Mutating a minibinder against a Bacillus DUF1433 domain-containing protein

The target is a DUF1433 domain-containing protein from Bacillus.

Target sequence: MRKRYLFLIIVIILIFFGGYKYREHKNEQKEQVIKDKAEKVAIQYFKEQENLDITVTKFKFTPSDLGSIFVSGHVTTEPTRRILAVVNYKDNYKVESTGLDEEKK

Starting binder sequence: MSKKEKAEALKEVIAKIVKASGGNLSKKMKKELLFIAMSFLQKLDDDDLEDEVFNEIFSILEQ

Modelled complex:
Amino acid sequence: MRKRYLFLIIVIILIFFGGYKYREHKNEQKEQVIKDKAEKVAIQYFKEQENLDITVTKFKFTPSDLGSIFVSGHVTTEPTRRILAVVNYKDNYKVESTGLDEEKK
Amino acid sequence: MSKKEKAEALKEVIAKIVKASGGNLSKKMKKELLFIAMSFLQKLDDDDLEDEVFNEIFSILEQ
């Protein structure tokens, strides 16, 4: 009888752990899709608006109710010339704000 | 000012803005504050400090 209860407890733990791992995996896939699309939009924005090729290096999500992701990087040929883009992934990946460091002499 | 002192000053300014607002910051204003904060933090050239302080400001704004 005690071995039956231990078996049931172990099964419940495994179901909970499996569900946690599944949800974690799905969230990571969802975030990666957002990052990929936001990267493409940011690259296109700087190419079209600034005629600059950028290298994206980092992403930072805002709080989920804000619906935006920060895309960070630099001008490809000028690594110290940083860029920042705010992309609204809940509103058709619109670029809400951008930052571009001044060109260094 | 050191990089850490500059980052602490930024956090203090954000915290004061939130306090003055009575917690009534719009989503648009929160995004603008985060954008300004990240623009400032990037100029410190310290990725670990940037990530740490951004997360702290994120928490301040999410309260």

All structures and binding effects described here are computed predictions rather than measurements.

1. What does K43→E + E50→K + D51→E do to the starting design? Binder K43 grazes target R82 and D101. On binder helix 3, E50 forms a salt bridge with target K58, and D51 pairs with both K58 and K60. Result: Computed binding goes down sharply, and the start remains the working design. The variant cannot be placed reliably on the target. A likely cause is that lysine at position 50 turns attraction to target K58 into repulsion, though the other mutations may contribute.

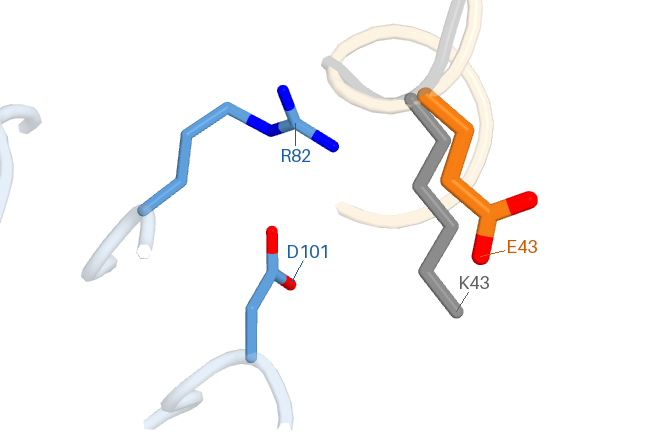
K43→E, overlaid on the earlier design's pose near target R82 and D101, with the old side chain gray, the new one orange and target residues blue. Only one of the repeated predictions is pictured each time, with dashes for its possible hydrogen bonds; only those that persist from model to model count as bonds in the text.

2. How does the binder fare with F35→R + Q42→L + D47→E? On helix 2, F35 rests against target L84, V86, S97 and T98, while Q42 hydrogen-bonds to target S72 and has a backbone hydrogen bond with R82. Binder D47 pairs with target K58. Result: The variant underperforms in silico and is set aside. R35 keeps the same neighbours and adds a hydrogen bond to the target T98 backbone, and E47 keeps the salt bridge. However, L42 loses the S72 bond, and binder L34 and F58 leave target T62. Charged arginine probably suits the nonpolar L84 and V86 less well than phenylalanine does.

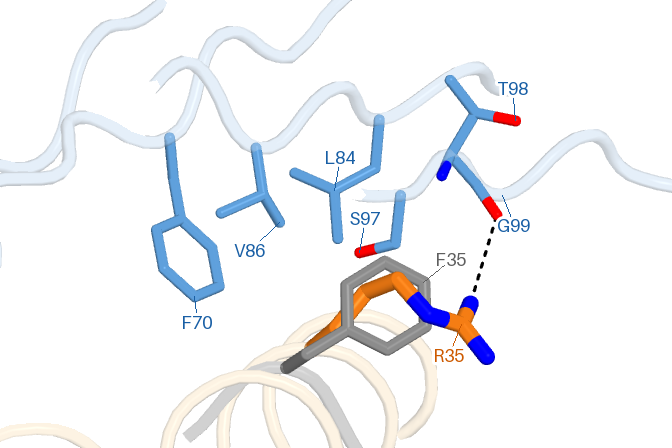
F35→R beside target L84, V86, S97 and T98.

3. What follows from M38→S + Q42→Y + F54→W? Binder M38, on helix 2, lies against target F70 and L84, and Q42 bonds to target S72 and R82. Binder F54, on helix 3, contacts target K60 and F70. Result: The combination is expected to reduce affinity greatly and is dropped. No dependable bound arrangement emerges. Serine may leave a gap over target F70, while the two larger side chains may crowd their surroundings.

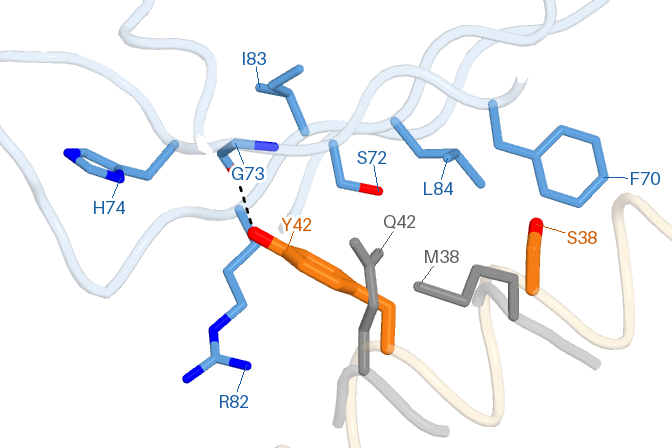
Q42→Y + M38→S with target F70, S72, R82 and L84.

4. What is the effect of L34→E + F35→W? Binder L34, on helix 2, touches target T62 and F70, and its neighbour F35 covers target L84, V86, S97 and T98. Result: This pair underperforms by a wide margin in silico, leaving the working design unchanged. Its placement is too uncertain to assign contacts. Burying a carboxylate against target F70 would plausibly be costly, but that effect cannot be separated from the added bulk of tryptophan.

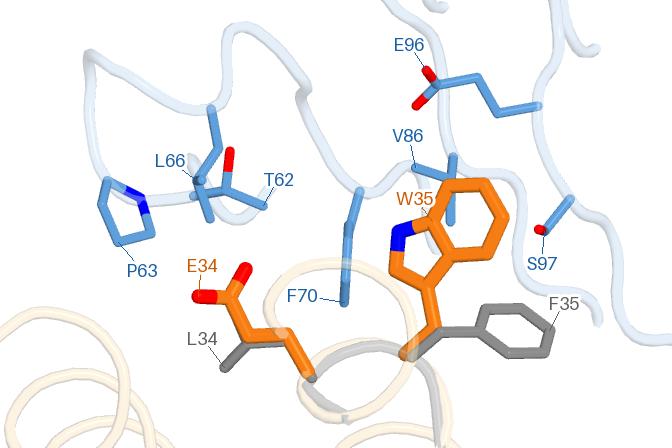
F35→W + L34→E, overlaid on the earlier design's pose near target T62, F70, V86 and S97.

5. Does K43→S + N55→D change the prediction? Binder K43 only brushes target R82 and D101, and N55, on helix 3, is at the edge of contact with target K60. Result: Computed binding stays about the same, and neither mutation is kept. D55 gains a salt bridge to K60, while S43 still grazes R82. The new pair may add little because binder D51 already supplies that lysine with an acidic partner.

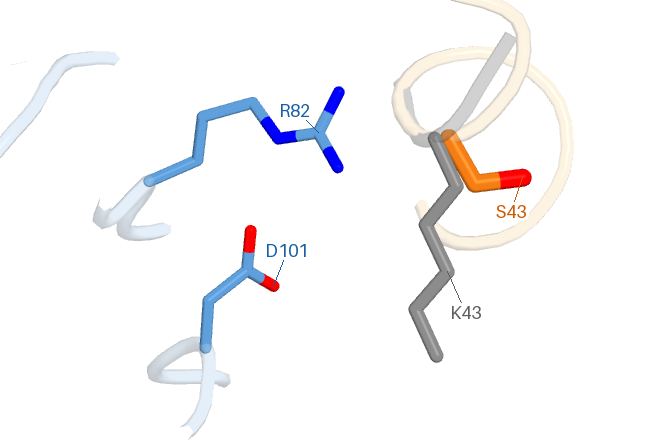
K43→S near target R82 and D101.

6. How does S39→Q + E62→S compare with the working design? Binder S39, on helix 2, lightly touches target L84, and E62, near the end of helix 3, lightly touches target P63. Result: The pair is expected to enhance affinity, and both mutations enter the working design. Q39 grazes target G99 as well as L84, and S62 remains in marginal contact with P63. These small contact changes do not explain the gain, although removing a negative charge near target D65 might help.

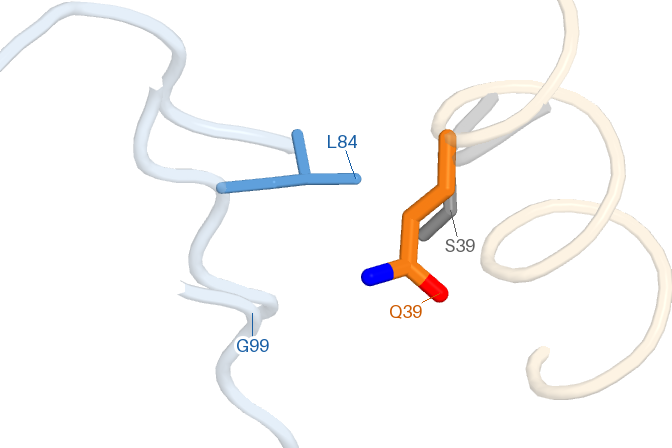
S39→Q near target L84 and G99.

7. What happens with K31→L + D51→Y? Binder K31, on helix 2, hydrogen-bonds to target S68 and the L66 backbone, forms a salt bridge with E96, and lies against all three. Binder D51 pairs with target K58 and K60. Result: There is a steep fall in computed binding, so the mutations are discarded. The model offers no trustworthy complex. Neither replacement can form a salt bridge, which suggests that at least one of these charged sites matters.

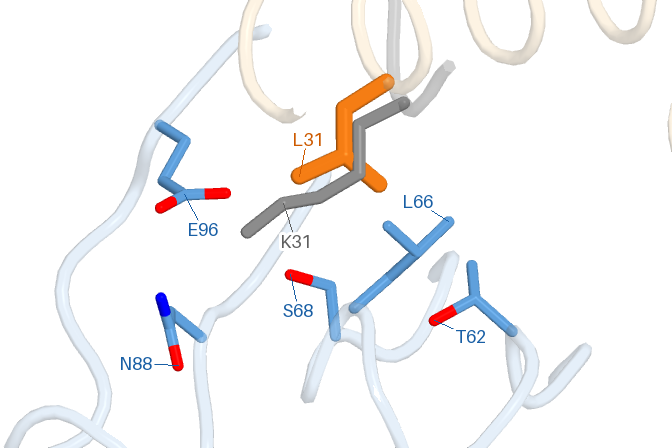
K31→L among target L66, S68, N88 and E96.

8. Where does L34→T + F35→S leave the binder? L34 sits against target T62 and F70, while F35 spans the target strand residues L84, V86, S97 and T98. Result: The variant heavily underperforms the working design in silico and is not retained. No reliable binding geometry is found. Smaller, polar side chains probably remove much of the hydrophobic contact, and both also tend to support a helix less well.

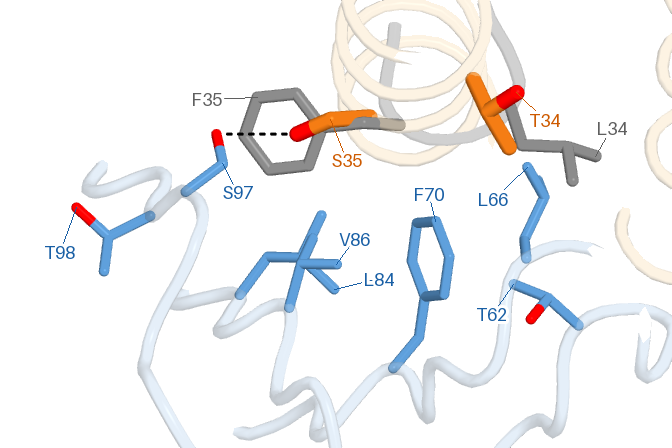
F35→S + L34→T with target T62, F70, L84 and V86.

9. What comes of L34→F + F54→S? Both binder residues contact target F70, with L34 also touching T62 and F54 also touching K60. Result: Computed binding goes down, and the working design stands. F34 keeps F70 but trades T62 for K60. S54 contacts and hydrogen-bonds to K60 without reaching F70, and binder M38 loses target L84. Despite some new contacts elsewhere, a ring at position 34 apparently does not make up for the one removed at 54.

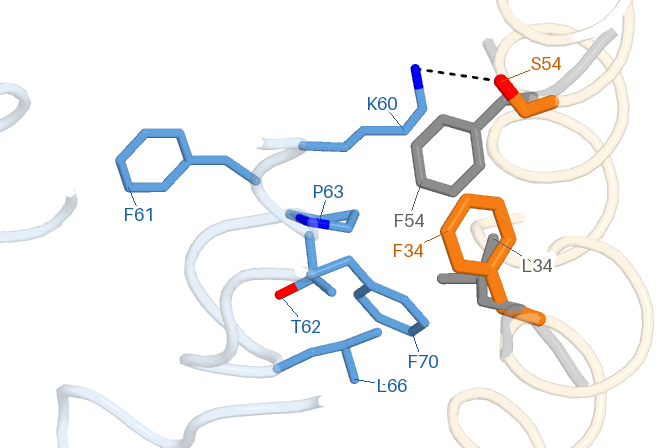
L34→F + F54→S around target K60, T62 and F70.

10. What does S21→N + M29→E + K43→G do? Binder S21, on helix 1, and M29, on helix 2, have no lasting contact with the target. In the current working design, K43 forms a salt bridge with target D101. Result: These mutations are expected to reduce affinity and are left behind. N21 and E29 also lack steady contacts, G43 merely grazes target R82, and binder L34 and F58 lose target T62. Besides removing the salt bridge, glycine may loosen helix 2, and the other mutations could disturb the binder's fold.

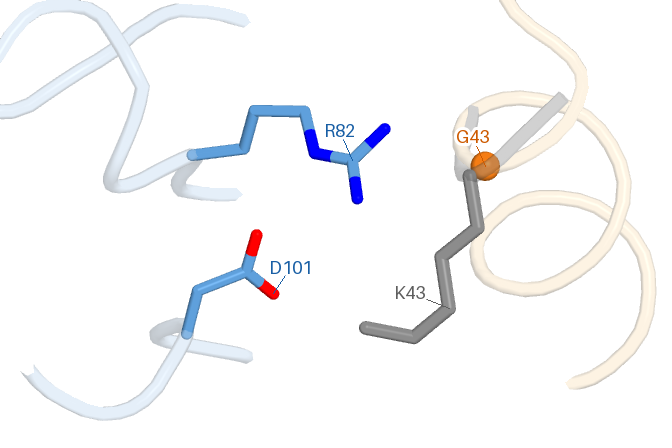
K43→G near target R82 and D101.

11. How does the prediction respond to F35→K + Q42→L + S62→E? Binder F35 covers target L84, V86, S97 and T98, Q42 hydrogen-bonds to target S72, and S62 brushes target P63. Result: The variant underperforms in silico and is rejected. K35 bonds to the T98 backbone but packs only against V86, and L42 makes just glancing contacts. E62 puts a negative charge close to target D65, and binder D51 loses its bridge to target K58. Thinner packing and charge repulsion are both plausible causes.

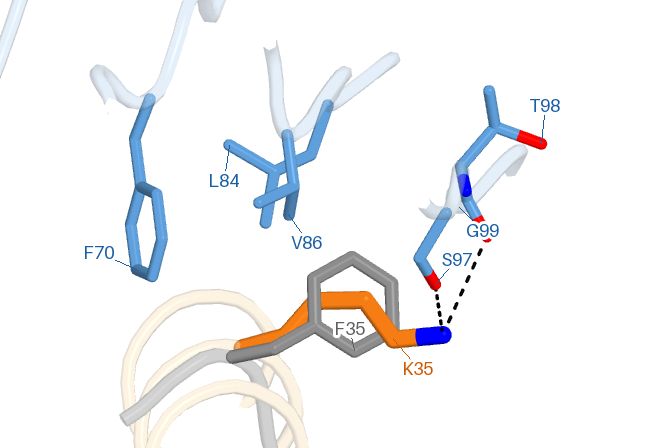
F35→K beside target L84, V86, S97 and T98.

12. What is the outcome of K27→I + D51→Q + F58→Y? Binder K27, on helix 2, leans on target L66. On helix 3, D51 pairs with target K58 and K60, and F58 contacts target T62 and P63. Result: Computed binding declines, so nothing is carried forward. I27 keeps L66, while Y58 touches P63 and L66 and hydrogen-bonds to target D65. Q51 offers only a hydrogen bond to K60, and binder positions 34 and 58 both lose T62. These losses may outweigh the gains, which include a bridge from binder E50 to K60.

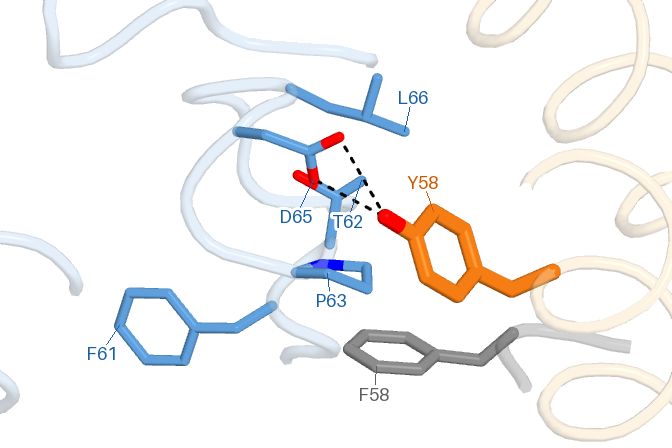
F58→Y with target T62, P63, D65 and L66.

13. How does L34→F + F35→W + M38→Y fare? Binder L34 contacts target T62 and F70, F35 covers the patch around target V86, and M38 lies against target K60, F70 and L84. Result: The set is expected to reduce affinity substantially and is not adopted. All three positions keep their partners, F34 adds target P63 and L66, and Y38 hydrogen-bonds to target S72, although binder K31 loses its bond to target S68. The contacts alone do not explain so large a drop. Three enlarged side chains on one helix face may strain the fit.

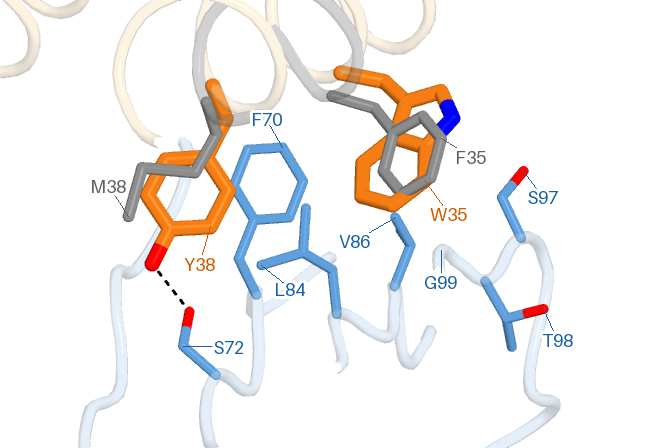
F35→W + M38→Y over target F70, S72, L84 and V86.

14. What follows from A9→E + Q42→M? Binder A9, on helix 1, makes no consistent target contact, and Q42 hydrogen-bonds to target S72. Result: Computed binding goes up, and this variant becomes the working design. M42 gives up the hydrogen bond but settles against target S72, R82 and L84, while binder E50 gains contact with target K60. Flexible, unbranched methionine may fit here better than the leucine tried earlier. E9 has no steady target contact, but an indirect contribution cannot be excluded.

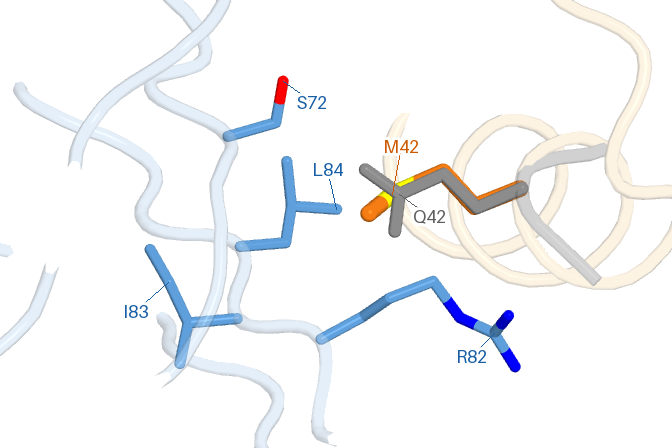
Q42→M beside target S72, R82, I83 and L84.

15. What is the effect of K31→M + Q39→F + E50→Q? Binder K31 has polar links to target L66, S68 and E96, and Q39 skims target L84 and G99. Binder E50 pairs with target K58 and touches K60. Result: In silico the variant underperforms severely, and the working design is retained. M31 lies against target T62, L66 and F70 without those polar links, Q50 scarcely reaches K58, and binder D51 loses its bridge to K60. F39 gains packing on target L84, G99, L100 and D101, which seemingly cannot offset the lost salt bridges and hydrogen bonds.

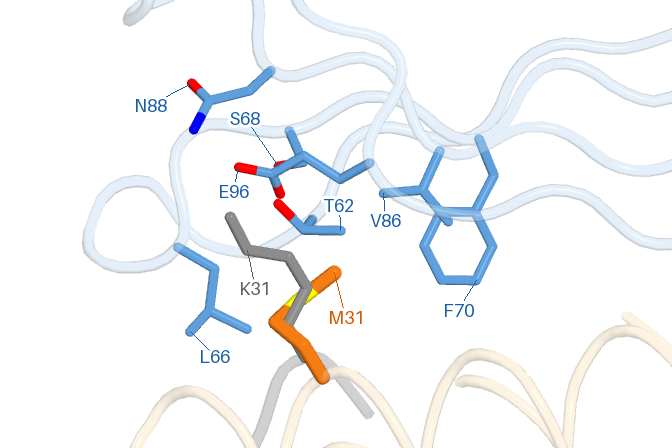
K31→M among target T62, L66, S68, F70 and E96.

16. What happens with K27→V + L34→W + M42→I? Binder K27 touches target L66, L34 touches target T62 and F70, and M42 rests on target S72, R82 and L84. Result: The mutations are expected to reduce affinity and are not kept. V27 retains L66 and W34 adds target P63, but I42 loses S72. Binder K31 also parts from target S68, and M38 from target K60. The bulky tryptophan may push its helix neighbours away from their partners.

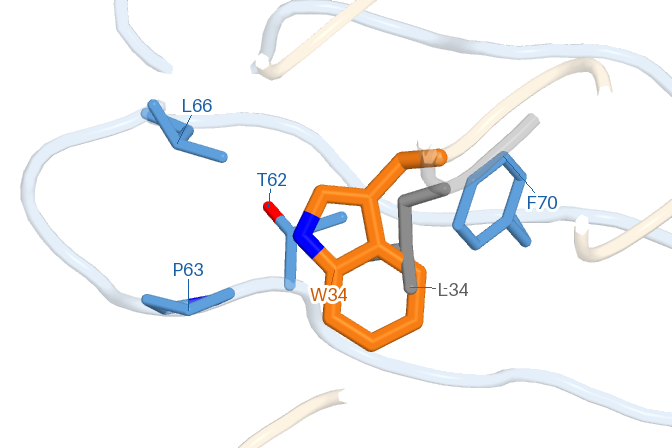
L34→W near target T62, P63, L66 and F70.

17. Where does L34→W + M38→Y + F54→D lead? All three binder residues contact target F70. L34 also meets target T62, M38 meets K60 and L84, and F54 meets K60. Result: Computed binding drops a long way, so the working design holds. W34 and Y38 still reach F70, but D54 leaves it and forms a salt bridge with K60. Meanwhile binder D51 loses its bridge to K60, and D47 its bridge to target K58. The new acid may simply displace an existing pairing while giving up aromatic packing.

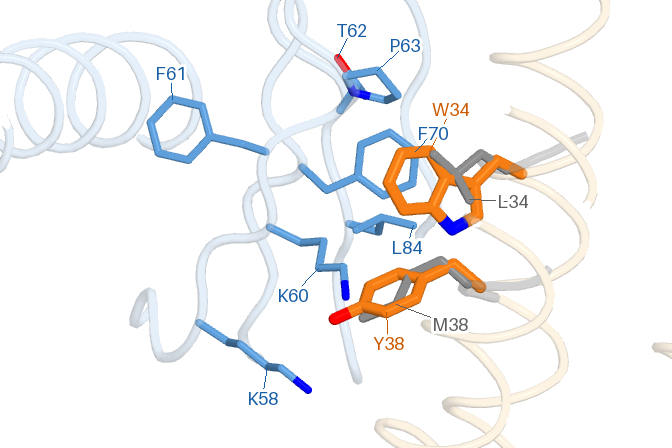
L34→W + M38→Y with target K60, T62, P63, F70 and L84.

18. How does K27→R + E50→D compare? Binder K27 lies against target L66, while E50 pairs with target K58 and contacts K60. Result: Although both charges are conserved, the variant greatly underperforms in silico and is dropped. R27 keeps L66 and adds hydrogen bonds to the target backbone at D65 and L66, but D50 has no stable target contact. Binder D47 loses its K58 bridge, M38 loses K60, and M42 loses target S72. Aspartate may be too short to reach the lysines, or arginine may shift the binder.

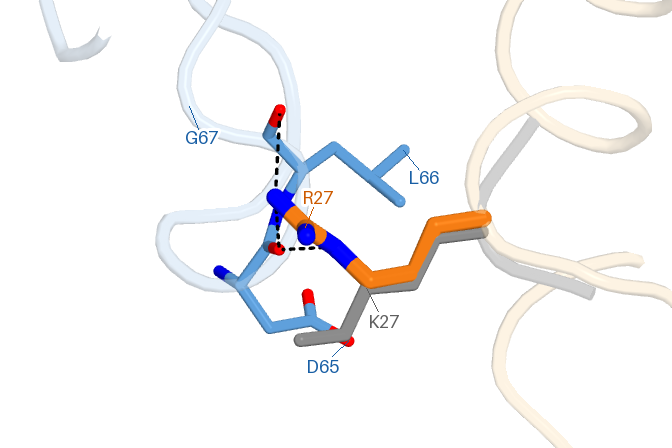
K27→R beside target D65, L66 and G67.

19. What comes of K4→R + K43→A + F58→S? Binder K4, on helix 1, has no regular target contact, K43 now only grazes target R82, and F58 rests on target T62 and P63. Result: The variant outperforms the working design in silico and replaces it. R4 still lacks a steady partner, A43 grazes R82, and S58 keeps only P63, while binder M42 gains a backbone hydrogen bond with R82. The contacts give little explanation. Alanine might steady the end of helix 2, but no single mutation can be credited.

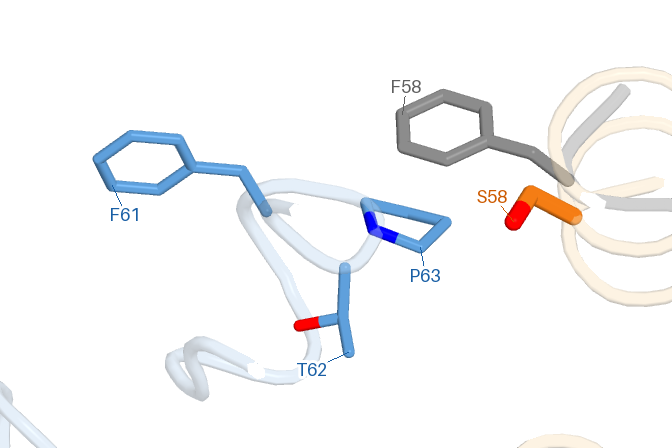
F58→S near target F61, T62 and P63.

The best design overall comes from trial 19 and carries K4→R + A9→E + S39→Q + Q42→M + K43→A + F58→S + E62→S. It far outperforms the starting design in silico, and its interface is predicted with confidence.

Final binder sequence: MSKREKAEELKEVIAKIVKASGGNLSKKMKKELLFIAMQFLMALDDDDLEDEVFNEISSILSQ

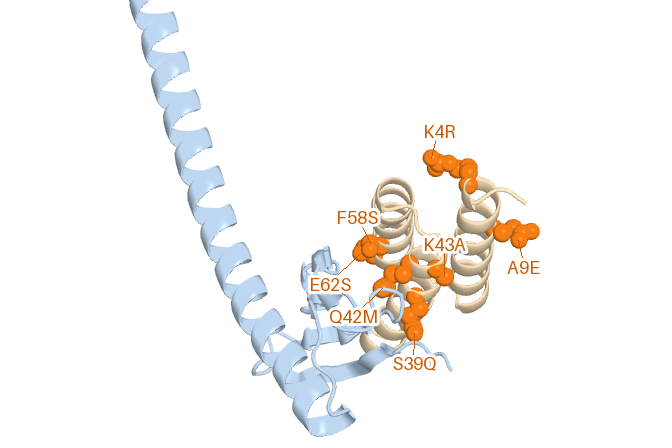
The whole final complex, with the target pale blue, the binder pale orange and side chains that differ from the start shown as orange spheres.

The predictions favor a hydrophobic centre in which binder L34, F35, M38 and F54 cover the target strands around F70, L84 and V86, with methionine at position 42 extending the packing to target S72 and R82. They also favor complementary charges on either side: lysine at binder position 31 for target E96, S68 and the L66 backbone, and binder E50 and D51 for target K58 and K60. At the rim, binder K27 and K30 rest on target L66, and serines at binder positions 58 and 62 suffice beside target P63.

Because every trial combines mutations, lessons about single positions remain inferences. Within that limit, the predictions favor keeping charged or small polar residues out of the centre, and avoiding larger aromatic replacements there even when they add contacts. They also weigh against neutralizing binder K31 or D51, against shortening, neutralizing or reversing the charge of E50, and against an acid at binder position 62, close to target D65.